# Minibinder variants against a Sclerotiniaceae short-chain dehydrogenase/reductase

Target, a short-chain dehydrogenase/reductase family protein from Sclerotiniaceae: MPSILSIIWNNKFNLPPLPPPNTFLGKSVLITGATSGIGYATAVHFVNLGAKSVIITGRSLTKGELAKARIEDETSTIGKNIVRCMELDMSTFETINEFAGKVTRDIQEIDFVYLNAGAISTKHRLGKEGYESMIEISVLGTSFLALLLLPWMKEVGRGNAHLGIVTSGLHRNIGISDWPKNNVLKYWSTKENWKGGQSNYALTKLLQQYAVNEIAKLALSTDGKPKVIVNSICPGMVKSDLGREYNTGAVIGIMINLWMSLACKTTEGGARTYVLAALTPPSEHGAHYTNYETEENYKNSVGHNIFGDEGQNMQAQVWKEVLKIVDEKYSAAVERANS

Starting design, a 94-residue minibinder with three helices: SAAGEATLKRINSAFAKSFAEAVALPVKDQEPKISQIIDDLSAQVEDAMKKRDEAKASSAPDAPEKVEDNDEIIDLLEVFLFNLEDIPIQLRIN

This is the structural model for those sequences.
Amino acid sequence: MPSILSIIWNNKFNLPPLPPPNTFLGKSVLITGATSGIGYATAVHFVNLGAKSVIITGRSLTKGELAKARIEDETSTIGKNIVRCMELDMSTFETINEFAGKVTRDIQEIDFVYLNAGAISTKHRLGKEGYESMIEISVLGTSFLALLLLPWMKEVGRGNAHLGIVTSGLHRNIGISDWPKNNVLKYWSTKENWKGGQSNYALTKLLQQYAVNEIAKLALSTDGKPKVIVNSICPGMVKSDLGREYNTGAVIGIMINLWMSLACKTTEGGARTYVLAALTPPSEHGAHYTNYETEENYKNSVGHNIFGDEGQNMQAQVWKEVLKIVDEKYSAAVERANS
Amino acid sequence: SAAGEATLKRINSAFAKSFAEAVALPVKDQEPKISQIIDDLSAQVEDAMKKRDEAKASSAPDAPEKVEDNDEIIDLLEVFLFNLEDIPIQLRIN
């Protein structure tokens, strides 16, 4: 039986090994939300493991260029043109569509795409598209970007590309029996229904997992084999995700830093999970990938909120709502891409 | 405020004590204890949100200060919740 102390010890001292050098020789990678944190560390790992091309994104091209320079310095690859940065603003469907248009027009080889950009908020806030900020970015924006990129990945991914969508294992414990049967995304976006930052983050990650499960179905060919291997990825407890999202005073900042330093993986350690997800075989398509559990253990830990009738009905309803919302924008995006 | 800062320190000390108690328990009892701590923290968030909302609706002179104090209390409690929520999952997996 694991203990709290053994979990902490494993986060510090029993991380999975990286694959051998040159494992990704000649490979091309796109990582969203990669100017800092786990996304940055993942880019460093791919460069060190032989990747030919690593595209990072962030909201700020200035921060993207700084991250590129840091990666190149850290990996001793200055001047080799391995790392490229692109601007991606996840706050609107229009800016997501513009990014996807550039990617699918300009990039003709891809092996690994990580949809890593997300949002955490301790308080209720609506985004520019009218949904609660975590739902808008992690569910709607991420699903929209996945839908825009998936046809391109099928075409240029050489039959074995991976789409990793970064989620959280917190979805396991969310009860859905008292959820509305319709307008689920609007219900959970409404301030009066806000349960708290962590609570709403966890339910948002269940909504996202529903979307990932449906995106994985779209990745299958008619013979049932994946043309793109789609997995959800959870890196576990990683230090940098919480501390940067809170605008706190000095006292709270000290408390946060102490707990993060004590219990969590470094960003380098968390990034190993993303790297190893690139090695999943087609038989693991649609899996919830971690470095600390088997697929069997994951299935046993997830109740009827995904695998039962109630969970499957909710997944179908949520996906219907996602498709309805993004279809209006996708139609406009397709028209712009053809001009 | 000074009163709000004292409350934050008390919450931090109580959390550290409760977490240390969980670590000291036999392994079989650790998951239930952490789950209880999570439930207690969640209830405190709900209370702080209620107090913040009441202060927002108030015309009392100290209402803005109460809103800010409760916002900071919520932030601290939420950080503890985010740090704890994965632990019961990992304790159950094996």

The site was largely hydrophobic. In the starting model, binder helices 1 and 2 met the target's N-terminus around I4, and helix 1 also lay against the target helix carrying I252, M255 and W259. Binder helix 3 ran from target K123 and Y246, past G197, Q198 and Y201, to R172 and Y292. All structures and effects on binding described here were calculated, not measured.

## 1. D75Q

Computed binding went up with D75Q. The original aspartate, in binder helix 3, formed a salt bridge with target K123 and a hydrogen bond with T122, and rested against Y246. Glutamine kept the Y246 contact and hydrogen-bonded to target T248 instead, while binder D71 took over the salt bridge. With another acid able to serve K123, a longer, neutral side chain may have suited position 75 better. D75Q was carried forward as the best design so far.

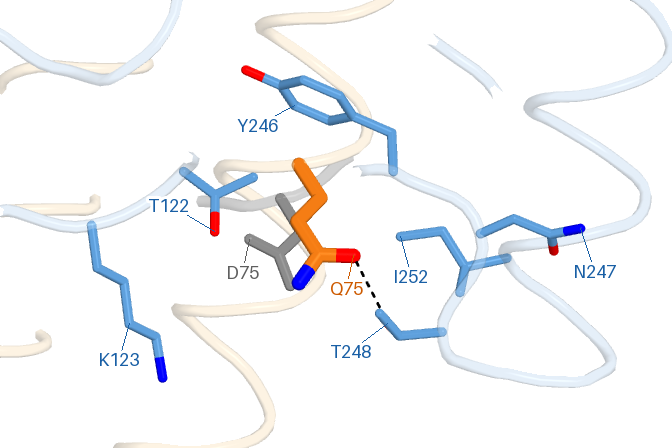
D75Q, with the old side chain in gray, the new one in orange, and target residues including T122, K123, Y246 and T248 in blue. Throughout, dashed lines are the polar contacts of just the one model drawn; the text goes by what most predictions agree on, which may be fewer bonds.

## 2. V79M

V79M left computed binding about the same and was not kept. Valine in helix 3 lay against target Y246 and I256, whereas methionine touched I256 and W259. Exchanging one aromatic neighbor for another appears to have been an even trade.

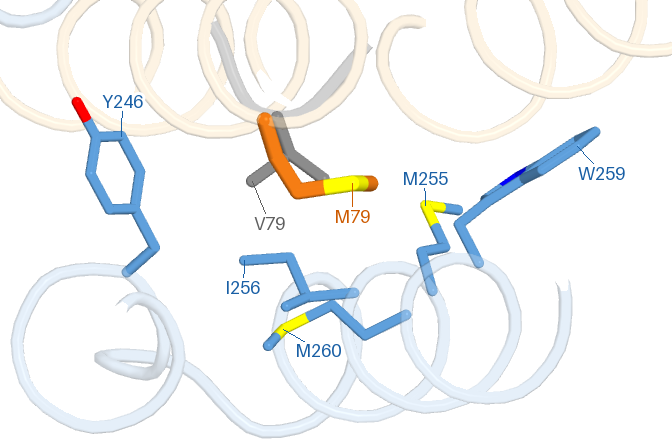
V79M among target Y246, M255, I256, W259 and M260.

## 3. F82Y

The calculation rated F82Y about level with the best design so far, so phenylalanine stayed. Its ring projected from helix 3 into a pocket lined by target I120, L170, Q198, Y201, L242 and Y246. Tyrosine kept most of these neighbors, losing I120 and adding M237. The pocket seemed to accommodate the hydroxyl without rewarding it.

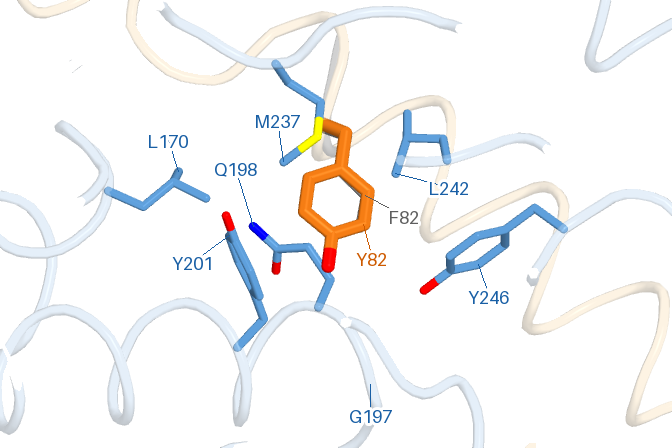
F82Y with target residues including L170, Q198, Y201, M237 and Y246.

## 4. D71E

D71E made no appreciable difference to computed binding and was set aside. Aspartate at this helix 3 position formed the salt bridge with target K123, but the longer glutamate only grazed that lysine. This suggests that close pairing contributed little, as is common for salt bridges exposed to water.

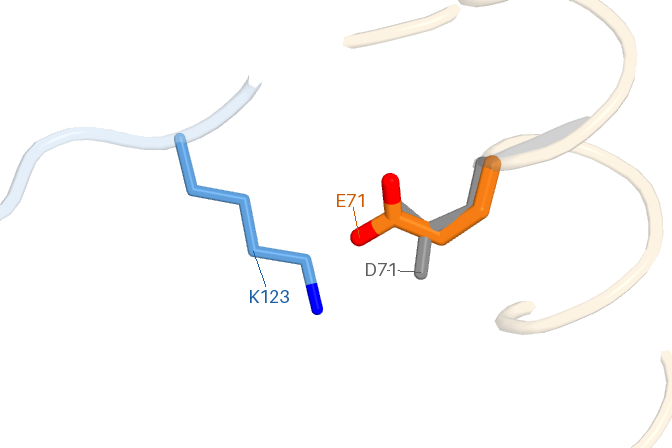
D71E beside target K123.

## 5. E72D

With E72D, computed binding held steady, and the change was not adopted. Glutamate in helix 3 leaned against target I252, while the shorter aspartate made only marginal contact with I252 and T248. The contact between an acidic side chain and a hydrophobic one was probably worth little.

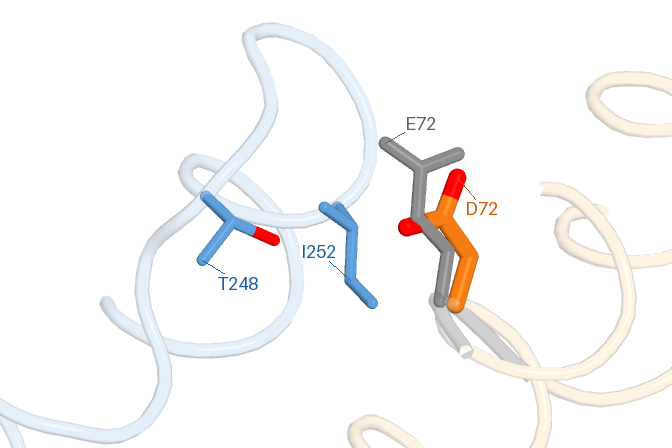
E72D near target T248 and I252.

## 6. E5L

E5L was neither favored nor disfavored by the calculation, and glutamate remained. Both side chains touched target V251 from near the start of helix 1, and binder K9 lost its contact with target M255 in the variant. Leucine looked the better chemical match for valine, but it reached no additional target residue.

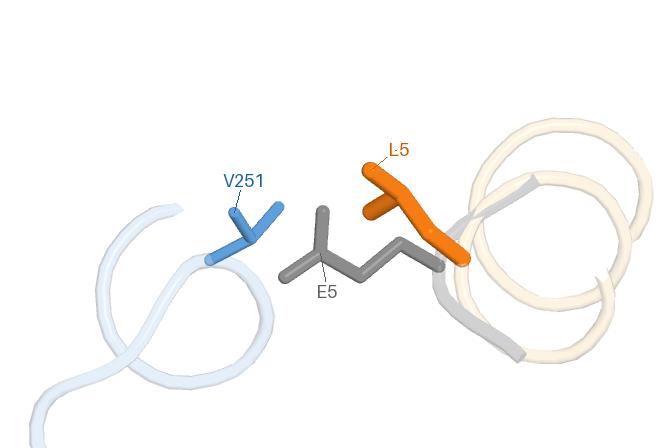
E5L next to target V251.

## 7. L76H

Computed binding went down with L76H, so leucine was retained. From helix 3, leucine contacted both target I252 and M255, whereas histidine kept only I252. Helix 1 was affected too: binder L8 and K9 lost target M255, and binder E5 lost target V251, although binder I87 gained target M237. A polar, rigid ring probably fitted this hydrophobic patch poorly and disturbed the neighboring helix.

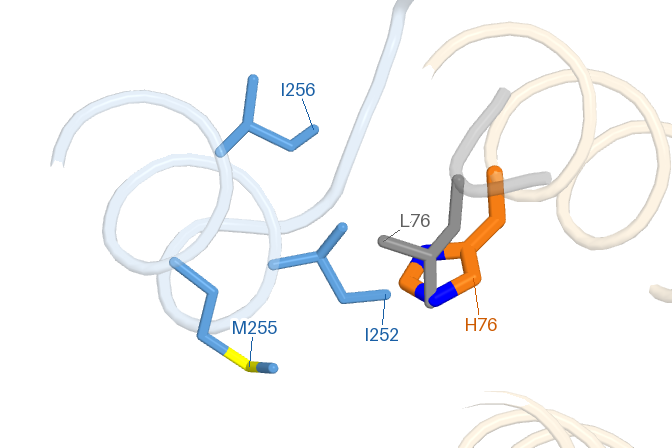
L76H with target I252, M255 and I256.

## 8. Q30V

Q30V was strongly disfavored by the calculation and was dropped. Glutamine in helix 2 lay against target I4 and hydrogen-bonded to its backbone. The valine variant could not be placed reliably on the target, so its contacts are unknown. Valine is shorter and has no side-chain hydrogen-bonding group, so the change plausibly removed an anchor for the target's N-terminus.

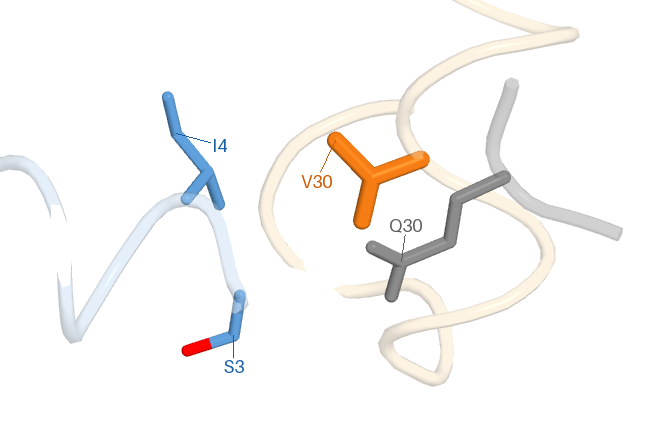
Q30V with target S3 and I4.

## 9. E78K

The charge reversal E78K lowered computed binding and was not kept. Glutamate in helix 3 hydrogen-bonded to the backbone of target G197 and Q198, and also to Y246. Lysine made none of these bonds and lay against target T122 instead. The salt bridge from binder D71 to target K123 was also lost. A carboxylate can accept hydrogen bonds from exposed backbone NH groups at the start of a helix, while lysine's side chain cannot, which likely explains the decline.

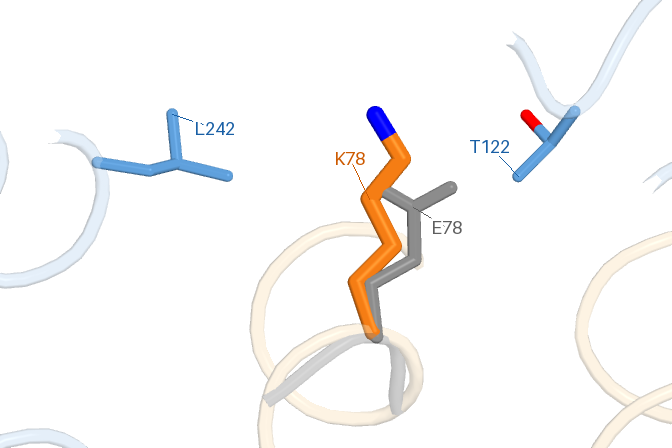
E78K with target T122 and L242, the old binder overlaid on the new pose.

## 10. F80Y

F80Y had little effect on computed binding, and the best design so far stood. Either ring at this helix 3 position rested against target W259. Around that tryptophan, binder N12 lost its hydrogen bond and binder A16 its contact, while binder F19 gained a contact. These shifts may have offset one another.

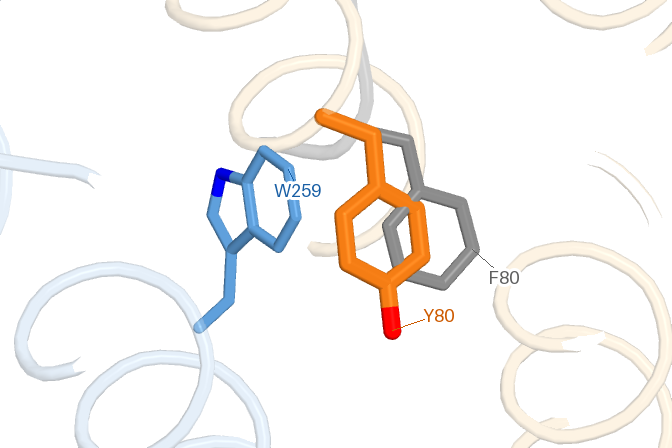
F80Y beside target W259.

## 11. I93N

Computed binding was essentially unchanged by I93N, which was not carried forward. Isoleucine, at the end of helix 3, touched target E293, while asparagine touched target M1 instead. Tolerance of both different chemistry and a different partner suggests that this position carried little of the interface.

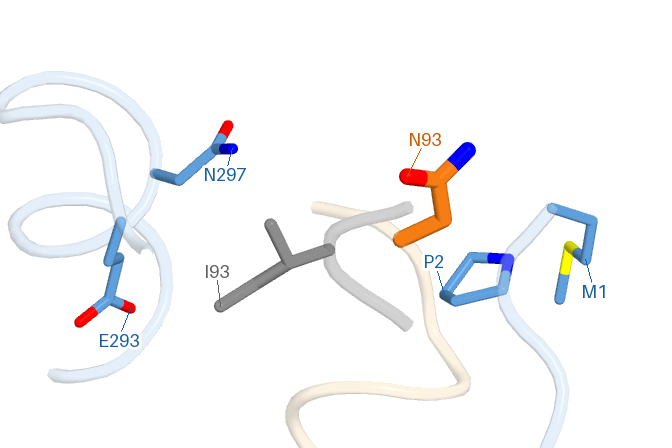
I93N among target M1, P2, E293 and N297.

## 12. Q75I

Q75I came out about even with the best design so far in the calculation, so glutamine stayed. Isoleucine kept the contact with target Y246 and replaced the hydrogen bond to T248 with a hydrophobic contact to I252. That hydrogen bond thus seemed replaceable, and glutamine's advantage over aspartate may have owed more to removing the charge.

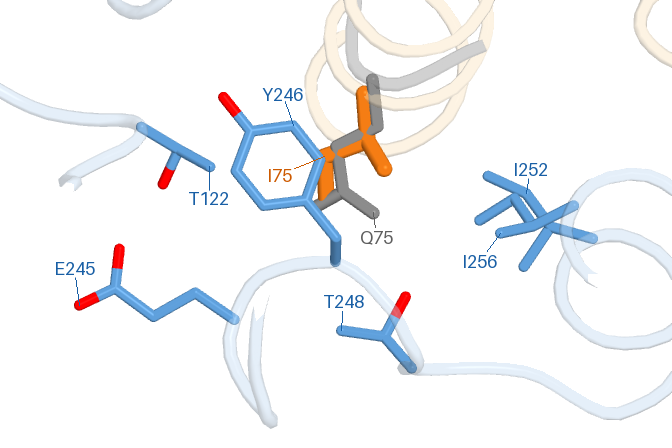
Q75I with target residues including Y246, T248 and I252.

## 13. Q90H

The calculation was indifferent to Q90H, and the change was left out. Near the end of helix 3, glutamine and histidine both contacted target I7 and Y292. These polar side chains have similar reach and apparently did the same job.

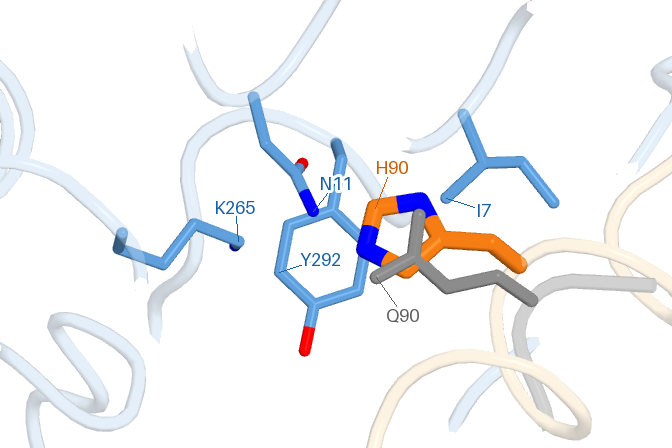
Q90H among target I7, N11, K265 and Y292.

## 14. N12A

After N12A, computed binding stayed about where it was, and asparagine was retained. Asparagine in helix 1 touched target M255 and hydrogen-bonded to W259, whereas alanine merely brushed M255. As with F80Y, binder F19 gained contact with target W259 as binder A16 lost it. Both designs suggest that this hydrogen bond was dispensable.

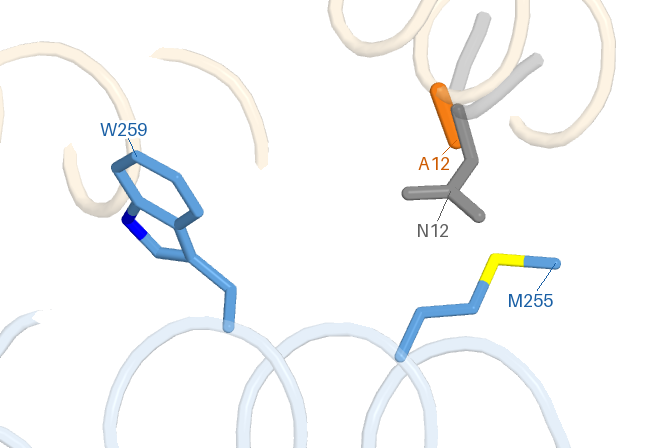
N12A with target M255 and W259.

## 15. F82S

Computed binding went down sharply with F82S, and the change was discarded. Serine lost the ring's contacts with target I120, L170, Q198, Y201, L242 and Y246, and scarcely reached M237. The salt bridge between binder D71 and target K123 disappeared as well. Since tyrosine had been tolerated here, the likely cause was the emptied pocket more than the added hydroxyl.

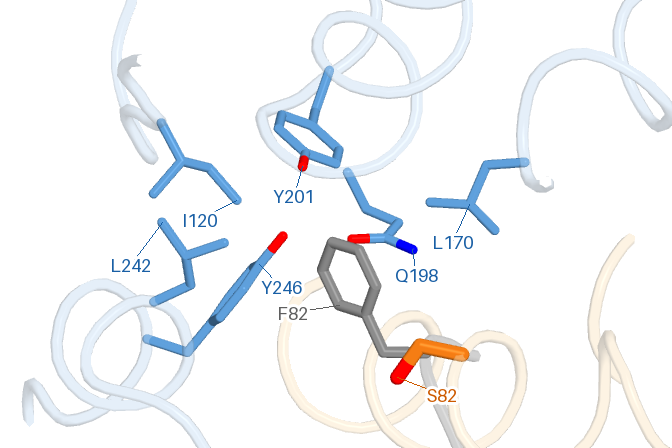
F82S with target I120, L170, Q198, Y201, L242 and Y246.

## 16. Q75F

Q75F was disfavored by the calculation, leaving glutamine in place. Phenylalanine contacted a broad surface spanning target T122, L242, G243, Y246, T248, I252 and I256. However, the hydrogen bond to T248 was gone, and binder E78 lost both its hydrogen bond and its packing with target Y246. Isoleucine had given up the T248 bond without penalty, so the more likely problem was a bulky ring disrupting the arrangement around binder E78.

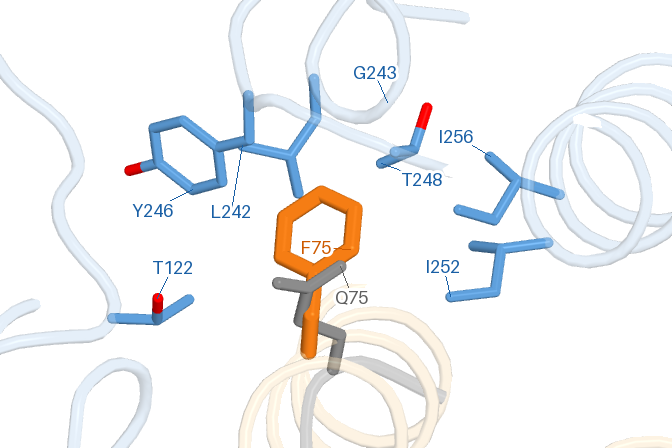
Q75F with target residues including T122, L242, Y246, T248 and I252.

## 17. P88R

With P88R, computed binding went up by a large margin, and this became the best design so far. Proline in helix 3 had no consistent target contact, and arginine only grazed target N173, so direct contacts do not explain the gain. Elsewhere, binder I89 gained contact with target L170 and binder Q30 with target S3, while binder F19 and N83 lost target L262 and W259, respectively. Proline lacks the backbone NH needed for helical hydrogen bonding, so replacing it may have steadied the end of helix 3. No other replacement was tried, leaving open whether arginine itself mattered.

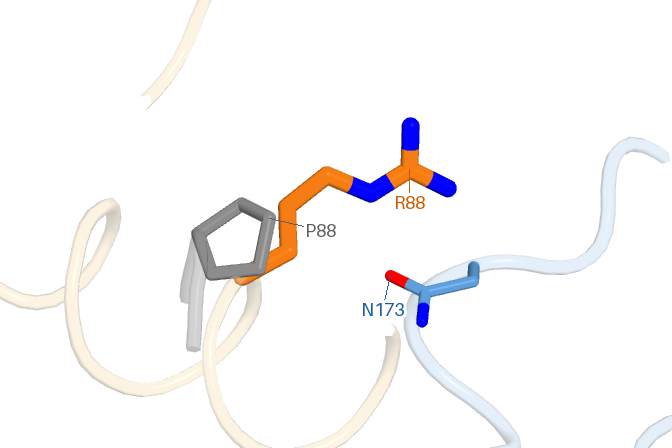
P88R near target N173.

## The best design and what the target wants

The best design overall was D75Q+P88R, which the calculation strongly favored over the start: SAAGEATLKRINSAFAKSFAEAVALPVKDQEPKISQIIDDLSAQVEDAMKKRDEAKASSAPDAPEKVEDNDEIIQLLEVFLFNLEDIRIQLRIN

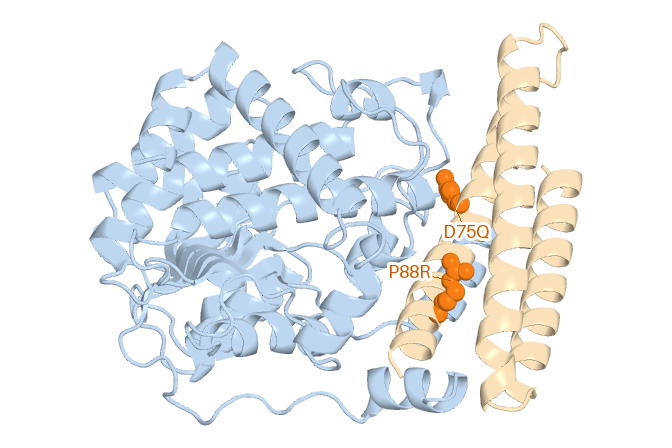
The final complex, with the target in pale blue, the binder in pale orange and the side chains changed by D75Q+P88R as orange spheres.

The predictions favored a binder anchored by an aromatic ring at position 82 and a glutamine at position 30. Phenylalanine or tyrosine at 82 filled the pocket around target L170, Y201, L242 and Y246, while binder Q30 bonded to the backbone of target I4. In support, the predictions favored glutamate at 78, facing the backbone of target G197 and Q198, and leucine at 76, against target I252 and M255. Binder position 75 did best with a neutral, medium-sized side chain, either glutamine or isoleucine. At 88, arginine was much preferred to proline, possibly because it suits a helix.

The calculation argued most strongly against serine at 82, valine at 30 and proline at 88. It also disfavored lysine at 78, histidine at 76, and aspartate or phenylalanine at 75. Binder positions 5, 12, 71, 72, 79, 80, 90 and 93 each tolerated the one replacement tried, without a gain. Touching more of the target did not by itself raise computed binding: the predictions favored a filled pocket, preserved hydrogen bonds to the target backbone and a helix 3 free of proline.